A phenylalanine in a loop, a few residues along from a proline and several leucines, is the landmark of the site we are looking at. It belongs to the tRNA-binding domain of the phenylalanine--tRNA ligase beta subunit from Nitrosococcus oceani.

Here is the target: AAPFKGVKAARIVAVEPHPSAPRLQVCQVDIGSGSLLTVVCGAPNARAGLWAPLAIIGAQLPAGIRIELAKLQGVESFGMLCSAAELGLAEQSAGLLELPEGDFPGVDLH

And here is our starting binder, a nanobody: QLQLVESGGGLVQPGGSLRLSCEASGFTYSIIIMYWYRQAPGKQRELVAFIIGPDITAYADSVKGRFTISRDNAKNTVYLQMNSLRPEDTAIYYCVTSVLIRRTYYDYWGKGTPVTVSS

Structure prediction before any mutation:
Amino acid sequence: AAPFKGVKAARIVAVEPHPSAPRLQVCQVDIGSGSLLTVVCGAPNARAGLWAPLAIIGAQLPAGIRIELAKLQGVESFGMLCSAAELGLAEQSAGLLELPEGDFPGVDLH
Amino acid sequence: QLQLVESGGGLVQPGGSLRLSCEASGFTYSIIIMYWYRQAPGKQRELVAFIIGPDITAYADSVKGRFTISRDNAKNTVYLQMNSLRPEDTAIYYCVTSVLIRRTYYDYWGKGTPVTVSS
């Protein structure tokens, strides 16, 4: 069983620089729900076309972390794109966990 | 010498079963994701299933309920149990693993094992 709940396979559709925070990016993320989610992310490997884990609003991550709607330098973020370490799958990692490319938008990772 | 060795493919009648195996050897880095792609003649490659860590799995809609991916971490081996096979499952099945080396994810591919489902 996964050490988290509320994490889905997601595709990053678009990435743009954050208007106010130079080290952040504003991502448009597809989980197969019919509309894109805006997610603010600082990971160096975030890019259009990448499949990565998305912790949705209400997700519970290791160490008691619960994902809530956040506003980061004026931009609302509707979840968190995750690294392997943030999901408890590794002790250390850099950047987002890169998932395989496929027709899996919104599949729960459990 | 990093190797992925697939086995278990073959010819089977519709409704039959096959179990594919993929053994990874020579890897000194953690293998986080193991997965199966398939490619039928004249068609685009299709992701079939993946497993993250020991037991976090996902499946394509076309195989849910019929195929099971599993992993033996002690042997760095991934399996694909394919039940209730249909002619449209005919393809070359490729084992793939993702390895994190110095902050970069690398995909490593097996040579493929052919599966034919035919009367």

Every structure and binding effect you will meet is computed, not measured. Numbering runs sequentially along each chain, without an antibody scheme.

At the start, that phenylalanine, target F104, meets binder L47, F50, A58 and A60. The binder's CDR1 loop lies against target L97, L99 and P100, while CDR3 reaches target S93, A94, L97 and E98. Each variant is built on the running best, initially this design, and compared with it.

## Variant 1: D55F

D55F, in CDR2, is predicted to impair binding. The aspartate touches target A1 and hydrogen-bonds to its backbone. Phenylalanine rests against target A1 and A2, but its ring cannot make that bond, and the added nonpolar contact apparently fails to compensate. We keep D55.

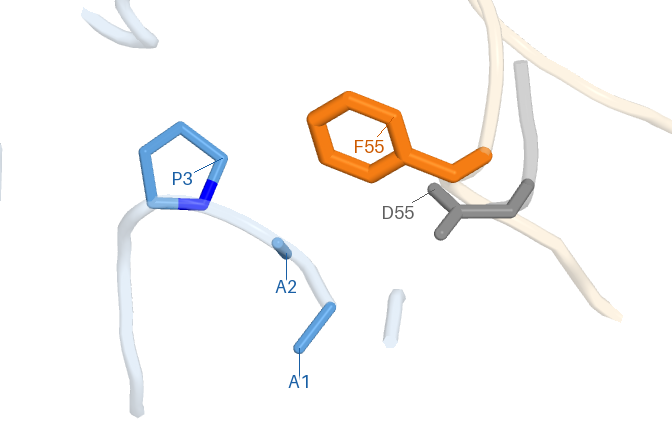
D55F beside target A1, A2 and P3, with the old side chain gray, the new one orange and target residues blue. The close-ups each come from a single predicted structure, whose polar contacts are dashed; a bond that most other predictions lack is treated as absent in the text.

## Variant 2: I32L

I32L, in CDR1, leaves predicted binding about the same. Isoleucine only grazes target L97, and leucine brushes target A84 and L89 as well. Such glancing contacts probably contribute little, and the starting design stays.

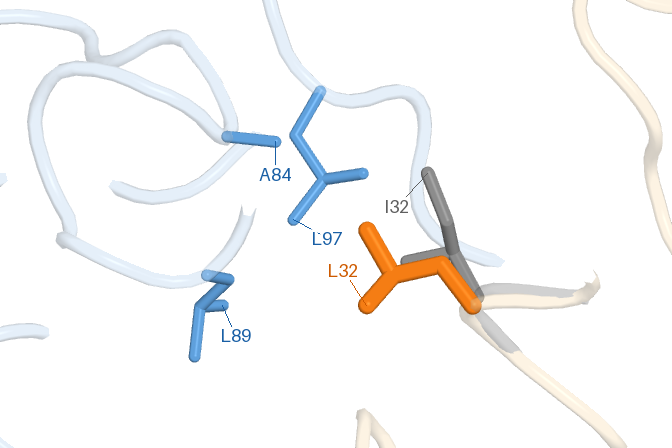
I32L with target A84, L89 and L97.

## Variant 3: F50S+Y59F+Y105W

F50S+Y59F+Y105W brings a large predicted loss and is dropped. Beforehand, binder F50 in CDR2 lies against target P100, F104 and L109, binder Y59 skims target F104, and binder Y105 in CDR3 meets target L97 and E98. The variant cannot be placed reliably on the target. Serine may leave a hydrophobic gap, or tryptophan may crowd its neighbours, but we cannot separate the swaps.

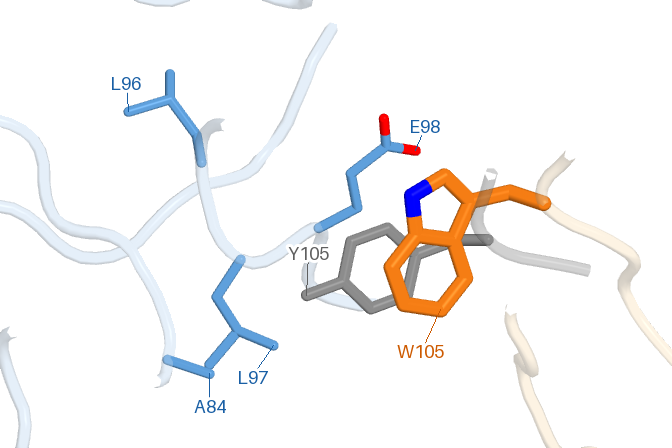
Y105W, laid onto the earlier design's pose, with target A84, L96, L97 and E98.

## Variant 4: D55E

D55E is computed to be roughly neutral, so aspartate stays. The longer glutamate sits less snugly against target A1 but keeps the charge and the backbone hydrogen bond. Alongside D55F, this suggests that the polar interaction matters more here than close packing.

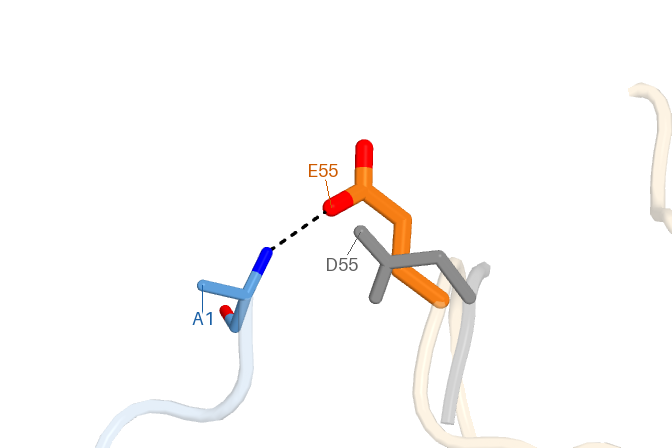
D55E next to target A1.

## Variant 5: L100I

With L100I, in CDR3, the prediction hardly moves. Leucine leans on target S93, whereas isoleucine only just reaches target A94. That particular contact with the serine seems to be worth little, and we retain leucine.

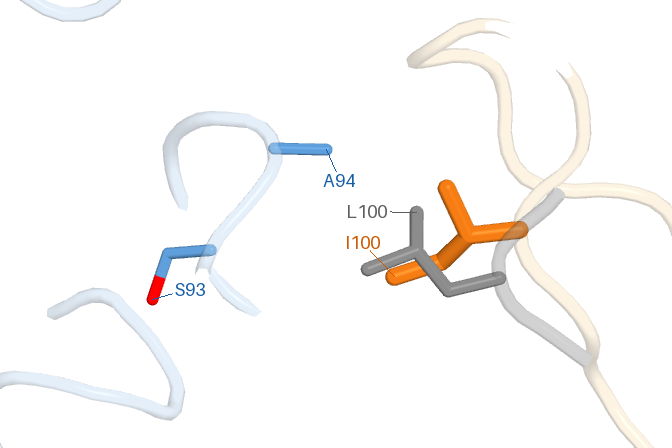
L100I near target S93 and A94.

## Variant 6: I33L

I33L, in CDR1, is about as likely to bind as the running best, by the model. Leucine keeps target L99 and P100 but lets go of L97, while binder I52 picks up target L99. This looks like an even trade of hydrophobic contacts, and it is not adopted.

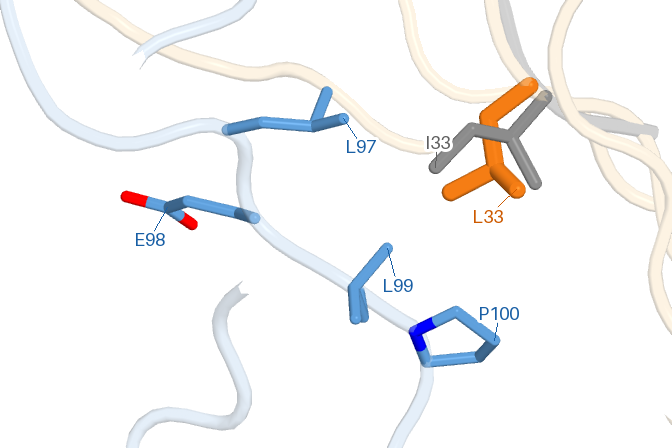
I33L alongside target L97, E98, L99 and P100.

## Variant 7: A58V

A58V, in CDR2, gives a predicted gain. Alanine touches target F104, while valine, with its extra methyl groups, spans target F104 and V107. Some neighbouring contacts lapse: binder L47 with target G102, binder F50 with target L109, and binder A60 with target F104. Fuller coverage of the nonpolar patch beside the ring plausibly outweighs them. We carry V58 forward in the new running best.

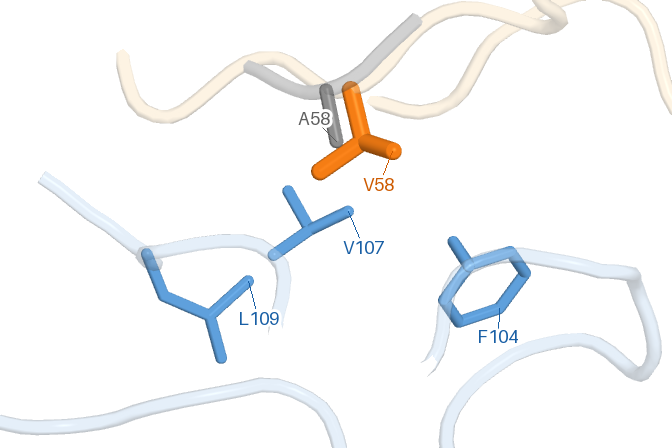
A58V with target F104, V107 and L109.

## Variant 8: D107E

D107E, in CDR3, makes no appreciable difference to predicted binding. Neither acid has a lasting contact with the target, which may be why the extra length goes unnoticed. Binder I33 slips away from target L97 at no evident cost. The running best stands.

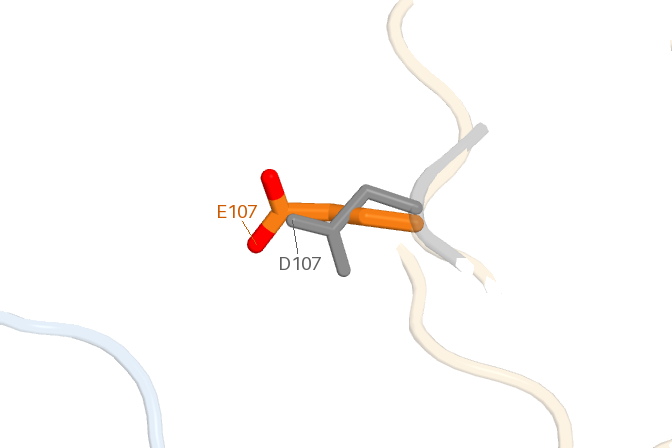
D107E, with no target residue close enough to draw.

## Variant 9: I33L

I33L, now in the presence of V58, is computed to be about neutral. Isoleucine reaches target L97, L99 and P100; leucine holds only P100, and binder I52 loses target L89. The contacts thin out without a matching penalty, so they do not fully explain the result. The swap is not kept.

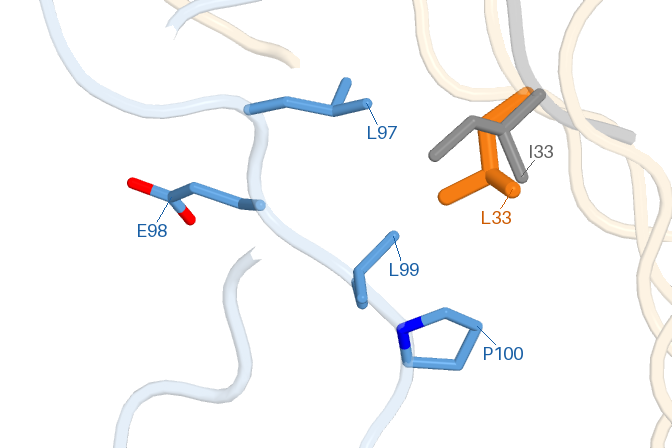
I33L beside target L97, E98, L99 and P100.

## Variant 10: F50I

F50I makes the nanobody less likely to bind, by the model. Isoleucine still meets target P100 and F104, but binder I33 loses target L97 and P100, and binder I52 loses target L89. The broad aromatic ring may suit the proline and phenylalanine better than a small branched chain does, and help seat its neighbours too. F50 stays.

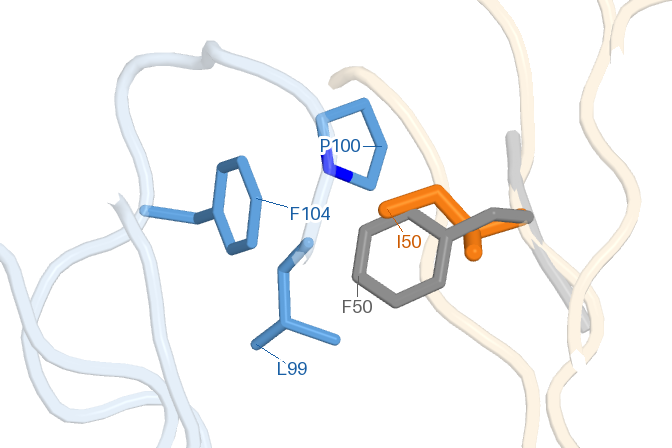
F50I with target L99, P100 and F104.

## Variant 11: F50G+R103K+Y105S

F50G+R103K+Y105S is computed to be strongly unfavorable, and we set it aside. Glycine removes the ring facing target P100 and F104, and serine removes the one facing target L97 and E98. Lysine preserves the positive charge where the CDR3 arginine touches target A94. Losing the rings is a plausible cause, but no dependable bound structure emerges to check it against.

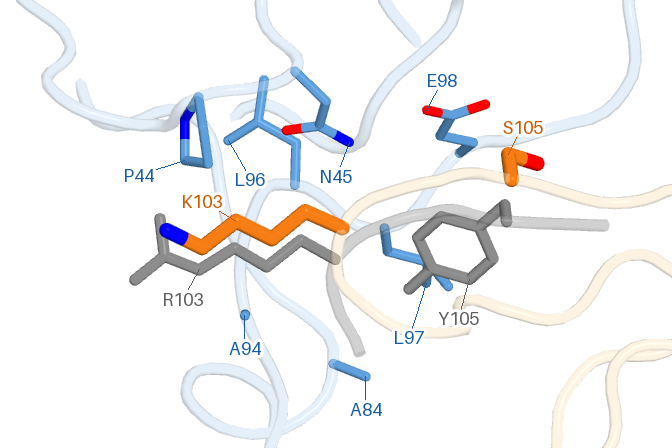
Y105S and R103K, laid onto the earlier design's pose, with target P44, N45, A84, A94, L96, L97 and E98.

## Variant 12: I33R+Y35W+I52V

I33R+Y35W+I52V is predicted to impair binding severely. In the running best, binder I33 meets target L97, L99 and P100, binder Y35 also touches that proline, and binder I52 meets target L89 and L109. The variant's placement is too uncertain to give new contacts. A charge against this oily surface, a bulkier ring and a shortened side chain could each contribute. None is kept.

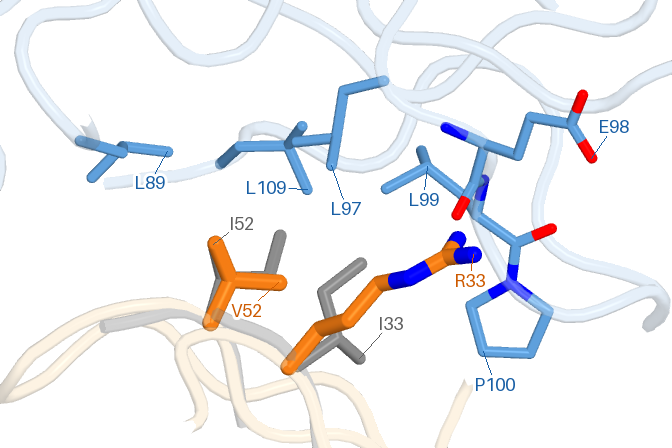
I33R and I52V, laid onto the earlier design's pose, with target L89, L97, E98, L99, P100 and L109.

## Variant 13: Y29G+I33L+Y106N

Y29G+I33L+Y106N is predicted to improve binding, and the whole set enters the running best. Binder positions 29, in CDR1, and 106, in CDR3, have no persistent target contact before or after, and leucine at 33 keeps only target P100. Elsewhere, binder I32 settles against target L97, binder R103 shifts its packing from target A94 to Q92 and S93, and binder Y105 releases target E98.

Since I33L alone is neutral, replacing the tyrosines may let the loops settle differently. That is an inference, and the credit belongs to the combination.

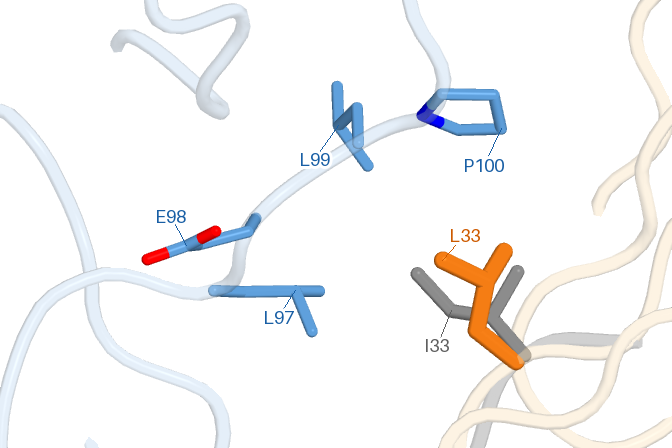
I33L shown with target L97, E98, L99 and P100.

## Variant 14: I32L+R102G+T104I

For I32L+R102G+T104I, predicted binding is essentially unchanged. Binder position 32 trades target L97 for L89, while CDR3 positions 102 and 104 make no stable target contact in either form. Among other shifts, binder R103 leaves target Q92 and S93, and binder Y105 regains target E98. These changes may offset one another, and the running best holds.

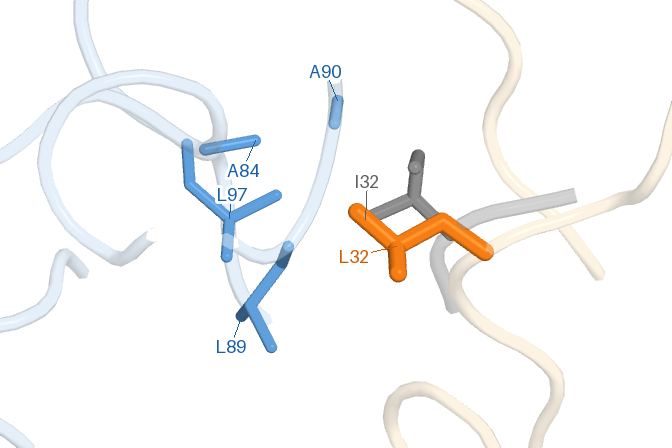
I32L among target A84, L89, A90 and L97.

## Variant 15: L33I+V58A+N106Y

L33I+V58A+N106Y is far less likely to bind, by the model, and is dropped. This is the starting sequence with only Y29G retained, so that glycine seems insufficient by itself. Isoleucine recovers target L97 and L99, but alanine gives up target V107, binder I32 loses target L97, and binder R103 moves from target Q92 and S93 back to A94. Much of the starting interface returns, which fits the loss.

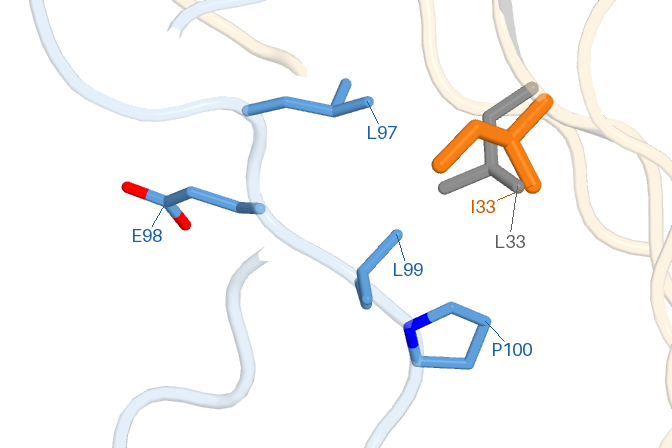
L33I with target L97, E98, L99 and P100.

## Variant 16: I32L

I32L alone yields neither a predicted gain nor a loss. Leucine again exchanges target L97 for L89. Binder R103 now rests against target A94, giving up its backbone hydrogen bond there and its contacts with target Q92 and S93. That exact arginine arrangement therefore appears dispensable. We keep I32.

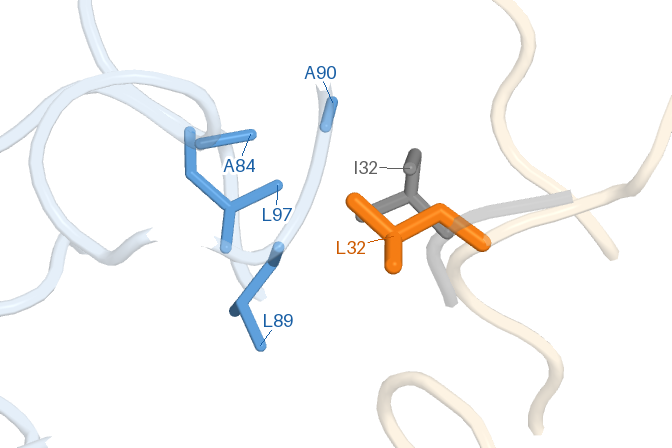
I32L near target A84, L89, A90 and L97.

## Variant 17: I32L+L100D+Y105N

I32L+L100D+Y105N is computed to be unfavorable and is not adopted. In the running best, binder Y105 nestles against target A84, G95, L96 and L97, hydrogen-bonding to the backbones of A84, G95 and L97. The shorter asparagine merely grazes target E98. Aspartate at 100 loses target S93, and leucine at 32 makes only faint contacts. Because I32L alone is neutral, suspicion falls on the CDR3 swaps, especially the tyrosine's removal, though neither is isolated.

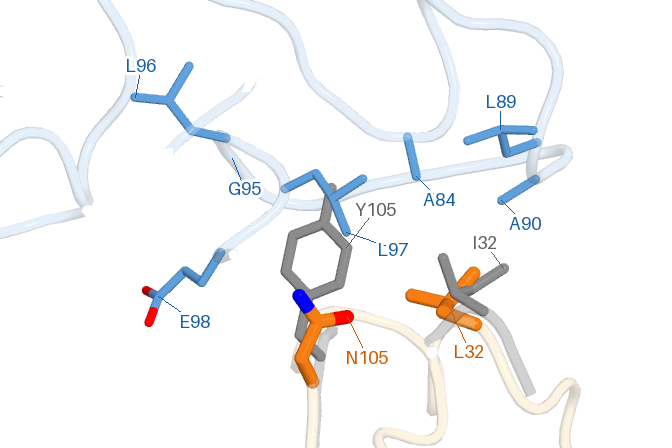
Y105N and I32L with target A84, L89, A90, G95, L96, L97 and E98.

## Variant 18: L33I+V58A+R103G

From L33I+V58A+R103G comes a large predicted loss. Isoleucine regains target L97 and L99, while alanine loses target V107. Binder R103 lies along target Q92 and S93 with a backbone hydrogen bond to A94; glycine only brushes A94. Binder Y105 also loses its hydrogen bonds to target A84 and G95. A more flexible CDR3 may compound the loss of valine, although the effects are entangled. The running best stays.

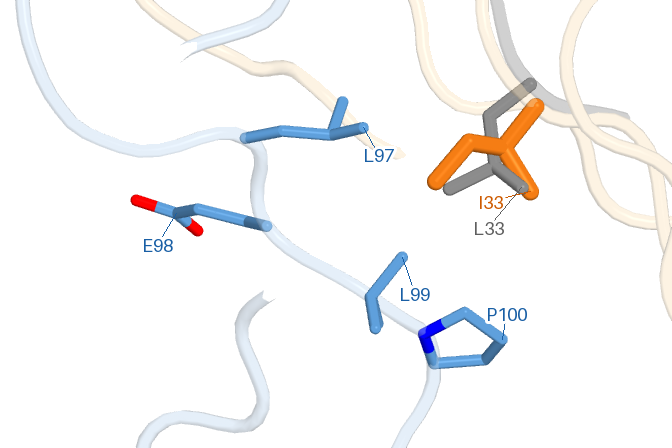
L33I beside target L97, E98, L99 and P100.

## What this target wants

The best design overall is variant 13, which carries Y29G+I33L+A58V+Y106N relative to the start. Its predicted gain over the start is large, with moderate confidence in the modelled interface.

Here is its sequence: QLQLVESGGGLVQPGGSLRLSCEASGFTGSIILMYWYRQAPGKQRELVAFIIGPDITVYADSVKGRFTISRDNAKNTVYLQMNSLRPEDTAIYYCVTSVLIRRTYNDYWGKGTPVTVSS

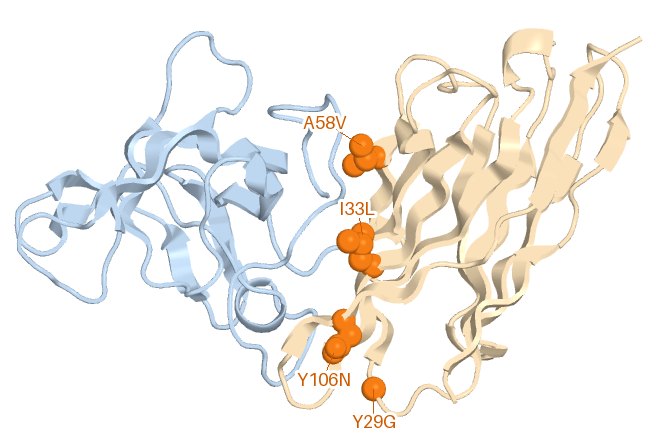
The whole final complex, with the target pale blue, the binder pale orange and side chains that differ from the start as orange spheres.

The predictions favor a hydrophobic face over target P100 and F104. On the binder, that means phenylalanine at 50, supported by Y35 and L47, and valine at 58 to reach target V107. Binder I52 and I56 extend this face to target L109. Either isoleucine or leucine is tolerated at binder 32 and 33, with L33 favored in combination with G29 and N106.

The modelled hydrogen bonds go to the target's backbone. Binder Y37 bonds to target E101, either acid at binder 55 bonds to target A1, and tyrosine at binder 105 combines hydrogen bonding with ring contact around target A84 and G95 to L97.

The predictions argue against phenylalanine at binder 55 and a smaller side chain at 50. Less directly, because those swaps come in groups, they also argue against replacing binder Y105, putting glycine at 103, or introducing charge at 33 or 100.